Q: What are the two sequences?

A: The target is a Clp R domain-containing protein from Nocardia uniformis: MTTVPPAANDATSEPRRDVCSPELLRLLDDALAVADSGGAEQVGIEHIVLAMLLHTRNIPIPALLDIGLDPTIAFARLAEFARREMETRCLTT

The starting design is an 85-residue minibinder: SAMEELKQIVAVAIIVFLAAAFGVEIAPEDIEKALKMSKKELRKFVKKQFKDHPGVDVDKLFKVVRQILANYGLYNPAEAEEEEN

Here is the predicted structure of the unmutated complex.
């Protein structure tokens, strides 16, 4: 209805593309693919967690060390978590 | 807003990710509640989930959550300065 000047950007912009980094878009695409392969109608938290395991470059290893995680042990636990989640989905599909 | 909801979803996913890395499993019903929590409620929630891991520093854990959010473009440095005490 009303023409909004560029300096007042609350109403006319859809910042979703502007605030969605390529890494976020990849994460969401991977989560959708995981959900679709498991027959889910919606992306859940479990699908996003599994998508993070597909591309761990966004997980800063120094930060994991800082909170007391050994990255080798942490990723082994995460791989086991992922196996259990994928097994549960296959049995319930 | 849709972007605030997306940020909350990813933040909770990161928390579940980090919890799993510590061997802490968060129940699905608790995950659903966390999606609607404020920042203060979420900190209390995480402290509760890690009660059997008292060596885990929740303040440092949330620094990692914010760093990963920033890597996805969902967090800005100004918010980090306000949360450091």
């Amino acid at each position: 209805m009303t023409t909004v000047p560029p300096a007042a950007n609350d109403a006319t912009s859809e910042p979703r593309r502007d605030v969605c980094s390529p890494e976020l878009l990849r994460l969401l695409d991977d989560a959708l693919a995981v959900a679709d392969s498991g027959g889910a109608e919606q992306v859940g938290i479990e699908h996003i967690v599994l998508a993070m395991l597909l591309h761990t470059r966004n997980i800063p290893i120094p930060a994991l060390l800082d909170i007391g995680l050994d990255p080798t042990i942490a990723f082994a636990r995460l791989a086991e978590f992922a196996r259990r989640e994928m097994e549960t989905r296959c049995l319930t599909t | 807003s849709a972007m605030e909801e997306l940020k909350q979803i990813v933040a909770v996913a990161i928390i579940v990710f980090l919890a799993a890395a510590f061997g802490v499993e968060i129940a699905p019903e608790d995950i659903e509640k966390a999606l609607k929590m404020s920042k203060k409620e979420l900190r209390k929630f995480v402290k509760k989930q890690f009660k059997d891991h008292p060596g885990v520093d929740v303040d440092k854990l949330f620094k990692v959550v914010r760093q990963i959010l920033a890597n996805y473009g969902l967090y800005n440095p100004a918010e980090a300065e306000e949360e450091e005490n």

Q: Where do they meet?

A: On a largely helical, hydrophobic surface. The binder's first helix lies across target I45, V49, M52 and L78, while its fourth runs from target I67 past N58 to L24. Binder E25 forms a salt bridge with target R84. Every structure and outcome here is computed, with no assay behind it. Each mutant is compared with the baseline, the best design so far.

Q: What does A20V do in the binder's first helix?

A: Predicted binding is stronger. Alanine touches only target F81, whereas valine also reaches L78, probably filling spare hydrophobic space. This mutant becomes the baseline.

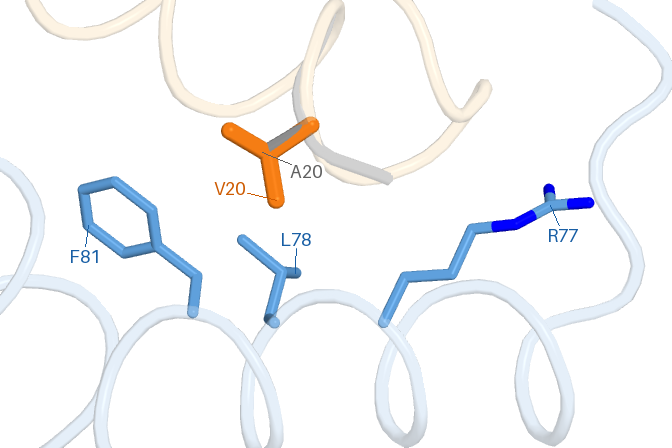
A20V beside target R77, L78 and F81, with the old side chain gray, the new one orange and target residues blue. The close-ups each come from a single predicted structure, whose polar contacts are dashed; the text counts only contacts that most of the models share.

Q: And A21G, next door?

A: Predicted binding is about the same, so the baseline stays. Glycine gives up alanine's contacts with target L69 and A74 but keeps the backbone hydrogen bond to R77. Binder V20 and F22 gain contacts with that arginine, which may compensate.

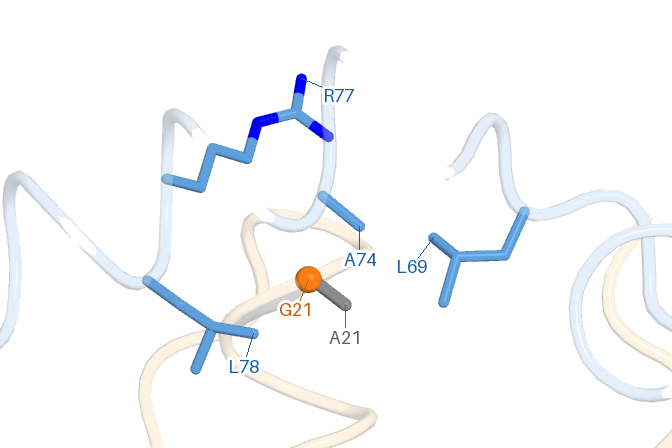
A21G with target L69, A74 and R77.

Q: What about I14H, L18F, I31M and L35W together?

A: They make predicted binding far weaker. H14 still meets target M52, and F18 gains packing against I59 and L64. In the second helix, W35 keeps hold of target I45 while M31 only grazes it. Binder A13 loses I45 too. The added bulk may disturb the fit, but no single edit can be blamed.

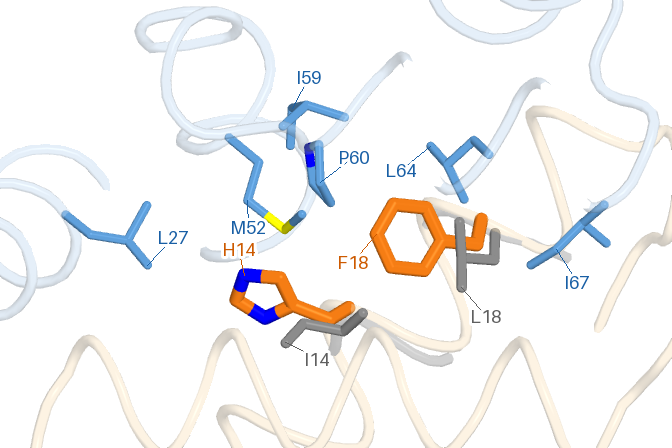
L18F and I14H among target M52, I59 and L64.

Q: How do L6I, I14Q, F17H and F22I fare?

A: Far weaker binding is predicted, and the binder shifts on the target. Position 6 loses target L28, position 14 loses M52, and position 22 loses I67 and L69. H17 hydrogen-bonds to the backbone of target M52 and L53, but puts a polar ring in hydrophobic surroundings. The combined loss of nonpolar packing is a plausible cause.

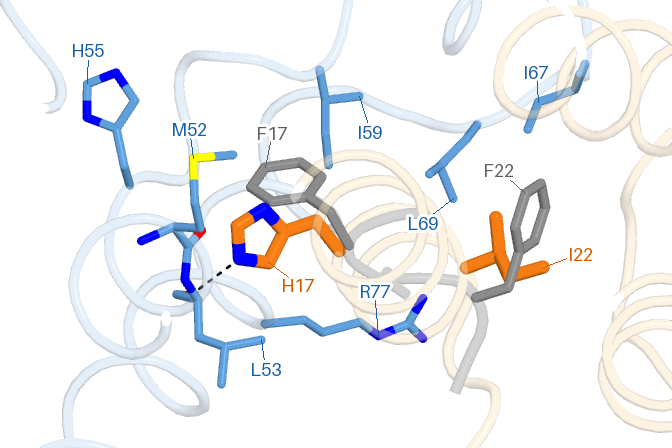
F17H and F22I near target M52, L53, I67 and L69.

Q: What happens with A13L?

A: Predicted binding weakens. Leucine touches the same target residues as alanine, I45 and I48, while binder L6, V12 and I14 each lose a contact. The larger side chain may push the first helix out of its seat.

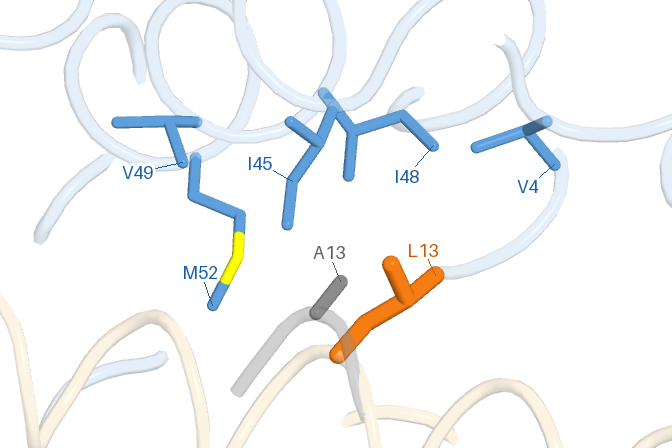
A13L facing target I45 and I48.

Q: And A13Y with V20T, I31Y and K60R?

A: This mutant is predicted to bind more weakly. The first three positions keep their partners, and R60, in the fourth helix, adds a hydrogen bond to the backbone of target D66. However, binder V12 and L35 lose target I45, and V16 loses V49. Crowding at 13 would fit the leucine result, though threonine's hydroxyl beside target L78 and F81 could also cost something.

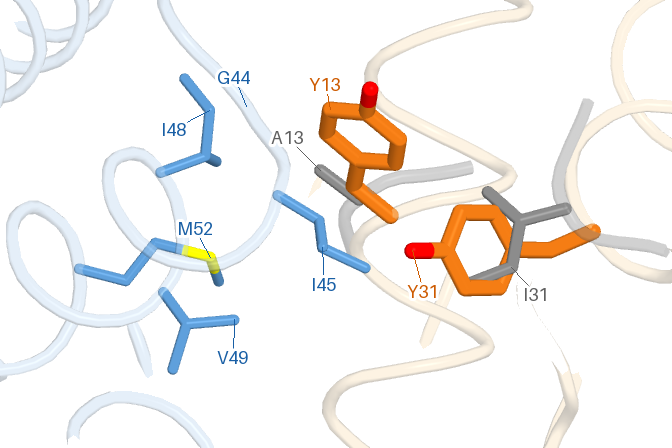
A13Y and I31Y around target I45 and I48.

Q: Does Q67K, in the fourth helix, change anything?

A: Predicted binding holds steady, and the edit is not kept. Glutamine rests against target P60, whereas lysine merely brushes A63. The glutamine contact seems dispensable.

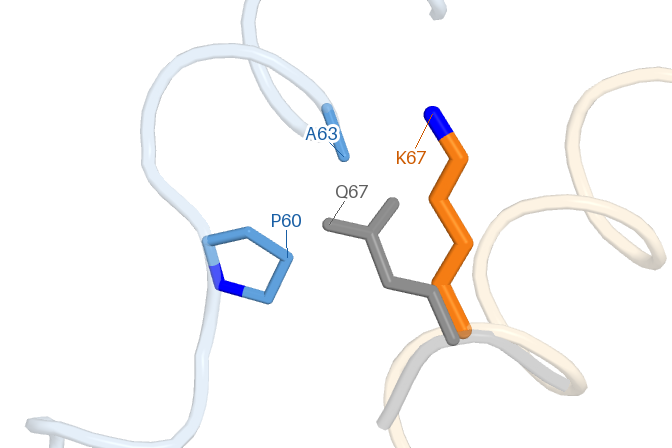
Q67K near target P60 and A63.

Q: What comes of V10F, F22W, L61E and L74K?

A: Predicted binding is much weaker, and the binder has no reliable placement, so its new contacts cannot be read. In the baseline, F22 lies against target I67 and L69, and L74 against L24, while V10 and L61 make only glancing contact. Bigger rings and new charges could each disrupt these nonpolar spots.

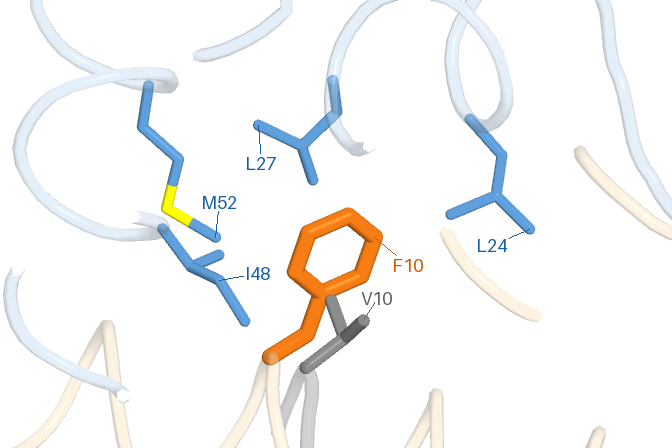
V10F, laid onto the baseline's pose, near target L24, L27 and M52.

Q: How about V12I, A21L, N71L and L74F?

A: The prediction is weaker binding. I12 and F74 keep target I45 and L24 respectively, and L21 adds L78. But leucine at 71 cannot make asparagine's hydrogen bond to the backbone of target N58, and binder V64 loses target A63 and I67. Those losses may outweigh the added packing, though the edits cannot be separated.

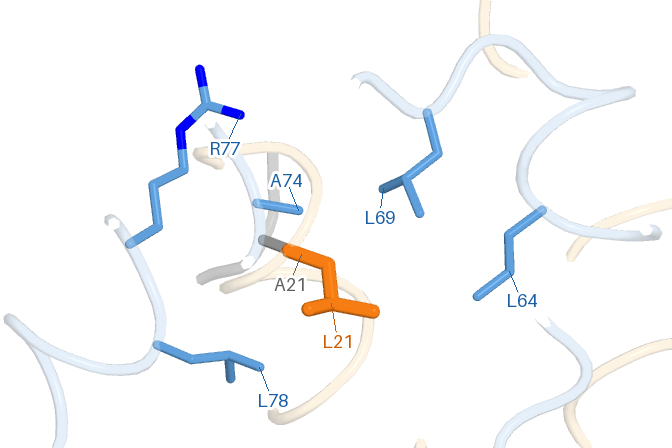
A21L among target L69, A74, R77 and L78.

Q: What does I14S do alone?

A: It leaves predicted binding essentially unchanged, and the baseline stands. Serine barely reaches target M52, which isoleucine lies against, so a large hydrophobic side chain appears unnecessary here.

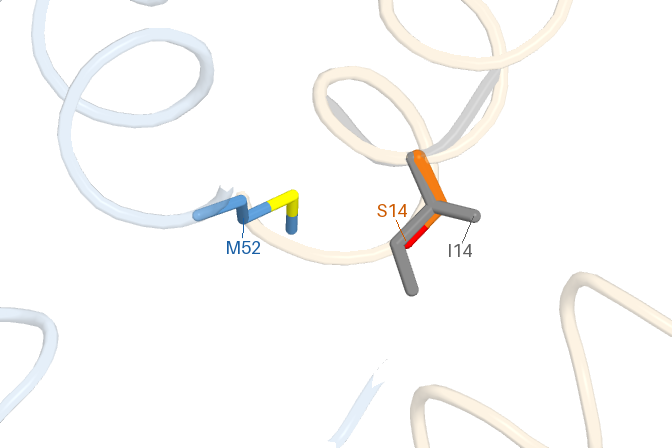
I14S beside target M52.

Q: And Y72T, in the fourth helix?

A: Binding comes out far weaker in the prediction. Tyrosine spans target E23, L24, L27, M52 and N58. Threonine keeps only L24 and the backbone hydrogen bond to target S21, suggesting that the ring's broad packing is what matters.

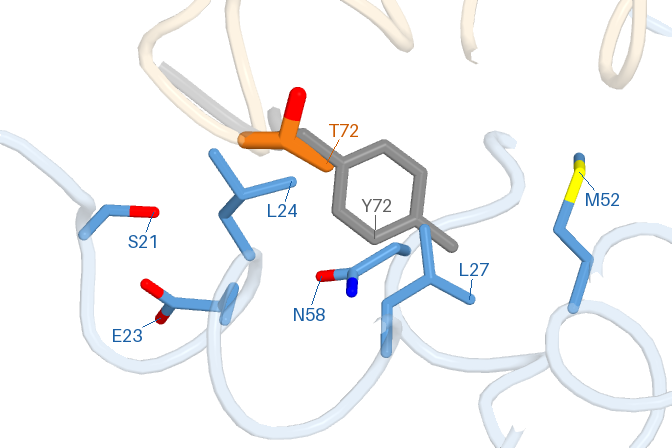
Y72T with target S21, E23, L24, L27 and N58.

Q: What about I14S, A21G, I31T and L35Y combined?

A: Predicted binding is stronger, and this mutant becomes the baseline. S14 and G21 shed contacts as they do singly. Positions 31 and 35 leave target I45 for the target's N-terminal tail, with T31 against T2 and Y35 against V4 and P5. Binder E5 also gains target P5 and a hydrogen bond to the backbone of A7. Since I14S and A21G are each neutral alone, engaging the tail is a plausible explanation, but no mutant isolates I31T or L35Y.

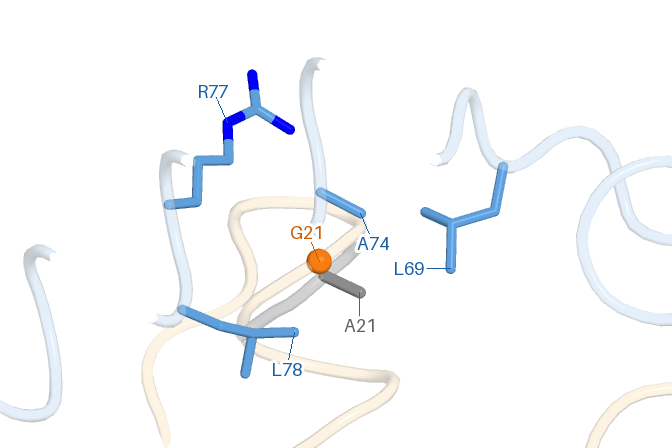
A21G, one of this mutant's edits, near target L69, A74 and R77.

Q: How does E32P behave in the second helix?

A: It weakens predicted binding. Glutamate only skims target T2 and T3, and proline makes no consistent contact. Binder P28 also loses target M1. Proline lacks the backbone NH used in helical hydrogen bonds, so it may distort the stretch facing the tail.

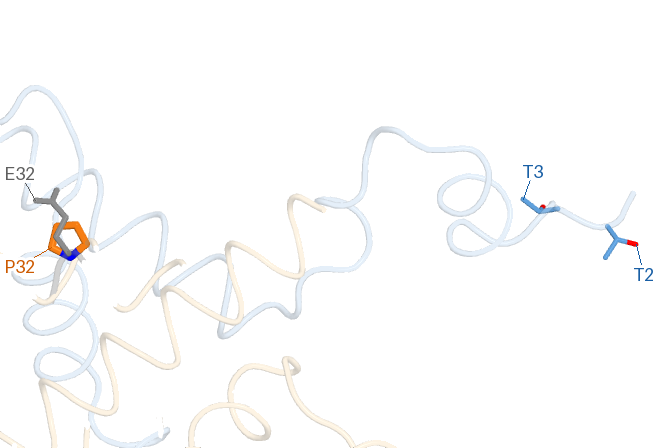
E32P near target T2 and T3.

Q: What is the effect of Y72H?

A: Predicted binding barely moves, so tyrosine stays. Histidine loses target N58 but still covers E23, L24 and L27 and keeps the backbone bond to S21. Set beside threonine, this suggests the position needs a flat ring, though not necessarily tyrosine's.

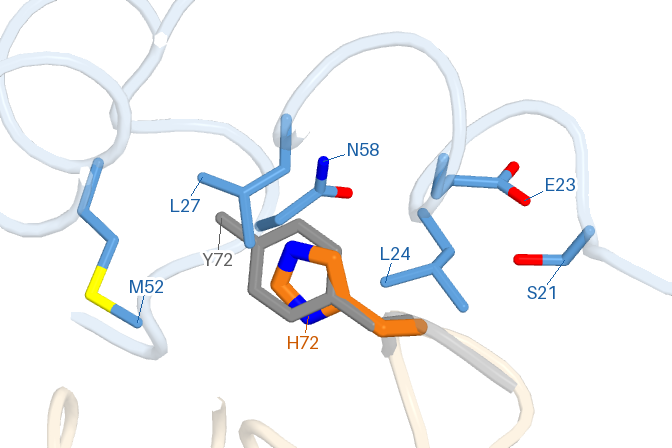
Y72H with target S21, E23, L24 and L27.

Q: And F17Y, in the first helix?

A: Predicted binding becomes far weaker. Phenylalanine nestles among target M52, L53, I59, F75 and L78; tyrosine loses L53 and F75 and picks up V49. The only chemical difference is a hydroxyl, which this nonpolar pocket probably accommodates poorly. That agrees with the earlier mutant containing F17H.

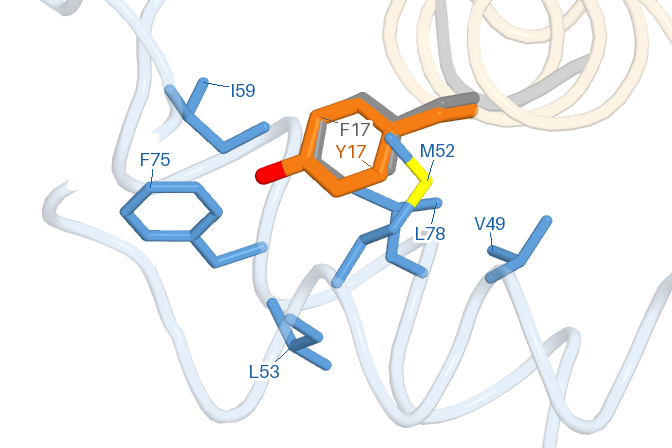
F17Y among target M52, L53, I59, F75 and L78.

Q: What does V16A do?

A: Weaker binding is predicted. Valine bridges target I45 and F81, while alanine loses F81 and hardly reaches I45, likely leaving a hydrophobic gap.

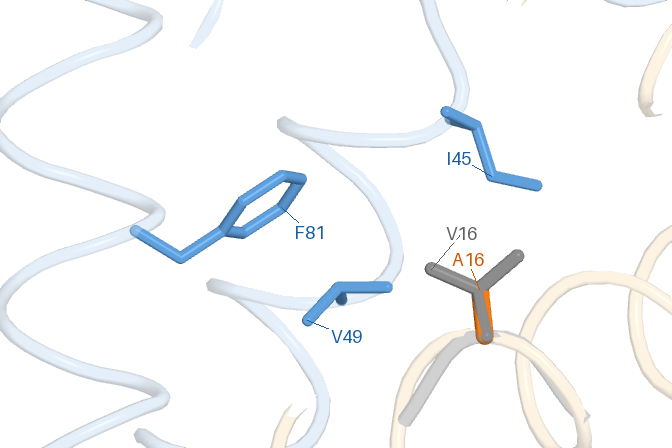
V16A with target I45, V49 and F81.

Q: And F22Y?

A: There is no real change in predicted binding, and phenylalanine stays. Tyrosine loses target G68, still lies against I67 and L69, and adds a hydrogen bond to the backbone of I67. Here the hydroxyl has a partner, which may be why it is tolerated.

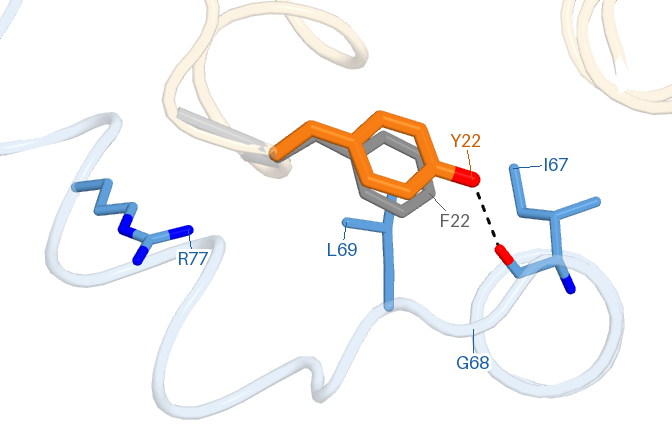
F22Y beside target I67, G68 and L69.

Q: Which design is best overall?

A: The one carrying I14S, A20V, A21G, I31T and L35Y, whose predicted binding is far stronger than the starting design's, with a confidently modelled interface: SAMEELKQIVAVASIVFLAVGFGVEIAPEDTEKAYKMSKKELRKFVKKQFKDHPGVDVDKLFKVVRQILANYGLYNPAEAEEEEN

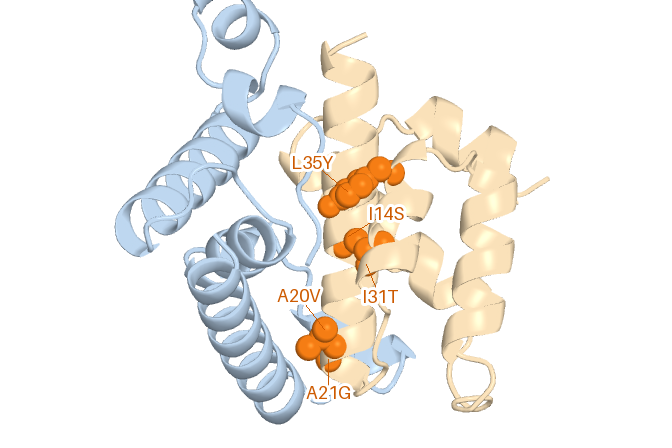
The final complex, with the target pale blue, the binder pale orange and side chains that differ from the start as orange spheres.

Q: What does this target want from a binder?

A: The predictions favor a closely fitted hydrophobic face on the first helix: phenylalanine at 17 in the pocket around target M52 and L78, valines at 16 and 20 against target F81, and a small alanine at 13. They also favor a ring at binder 72, tyrosine or histidine, across target L24 and L27.

The best design adds T31 and Y35 against the target's tail and retains binder N71's hydrogen bond and E25's salt bridge, although none of these is tested alone. Binder positions 14, 21 and 67 are more forgiving, and 22 accepts phenylalanine or tyrosine. The predictions argue against bulk at 13, a polar ring at 17, trimming 16 to alanine or 72 to threonine, and proline at 32.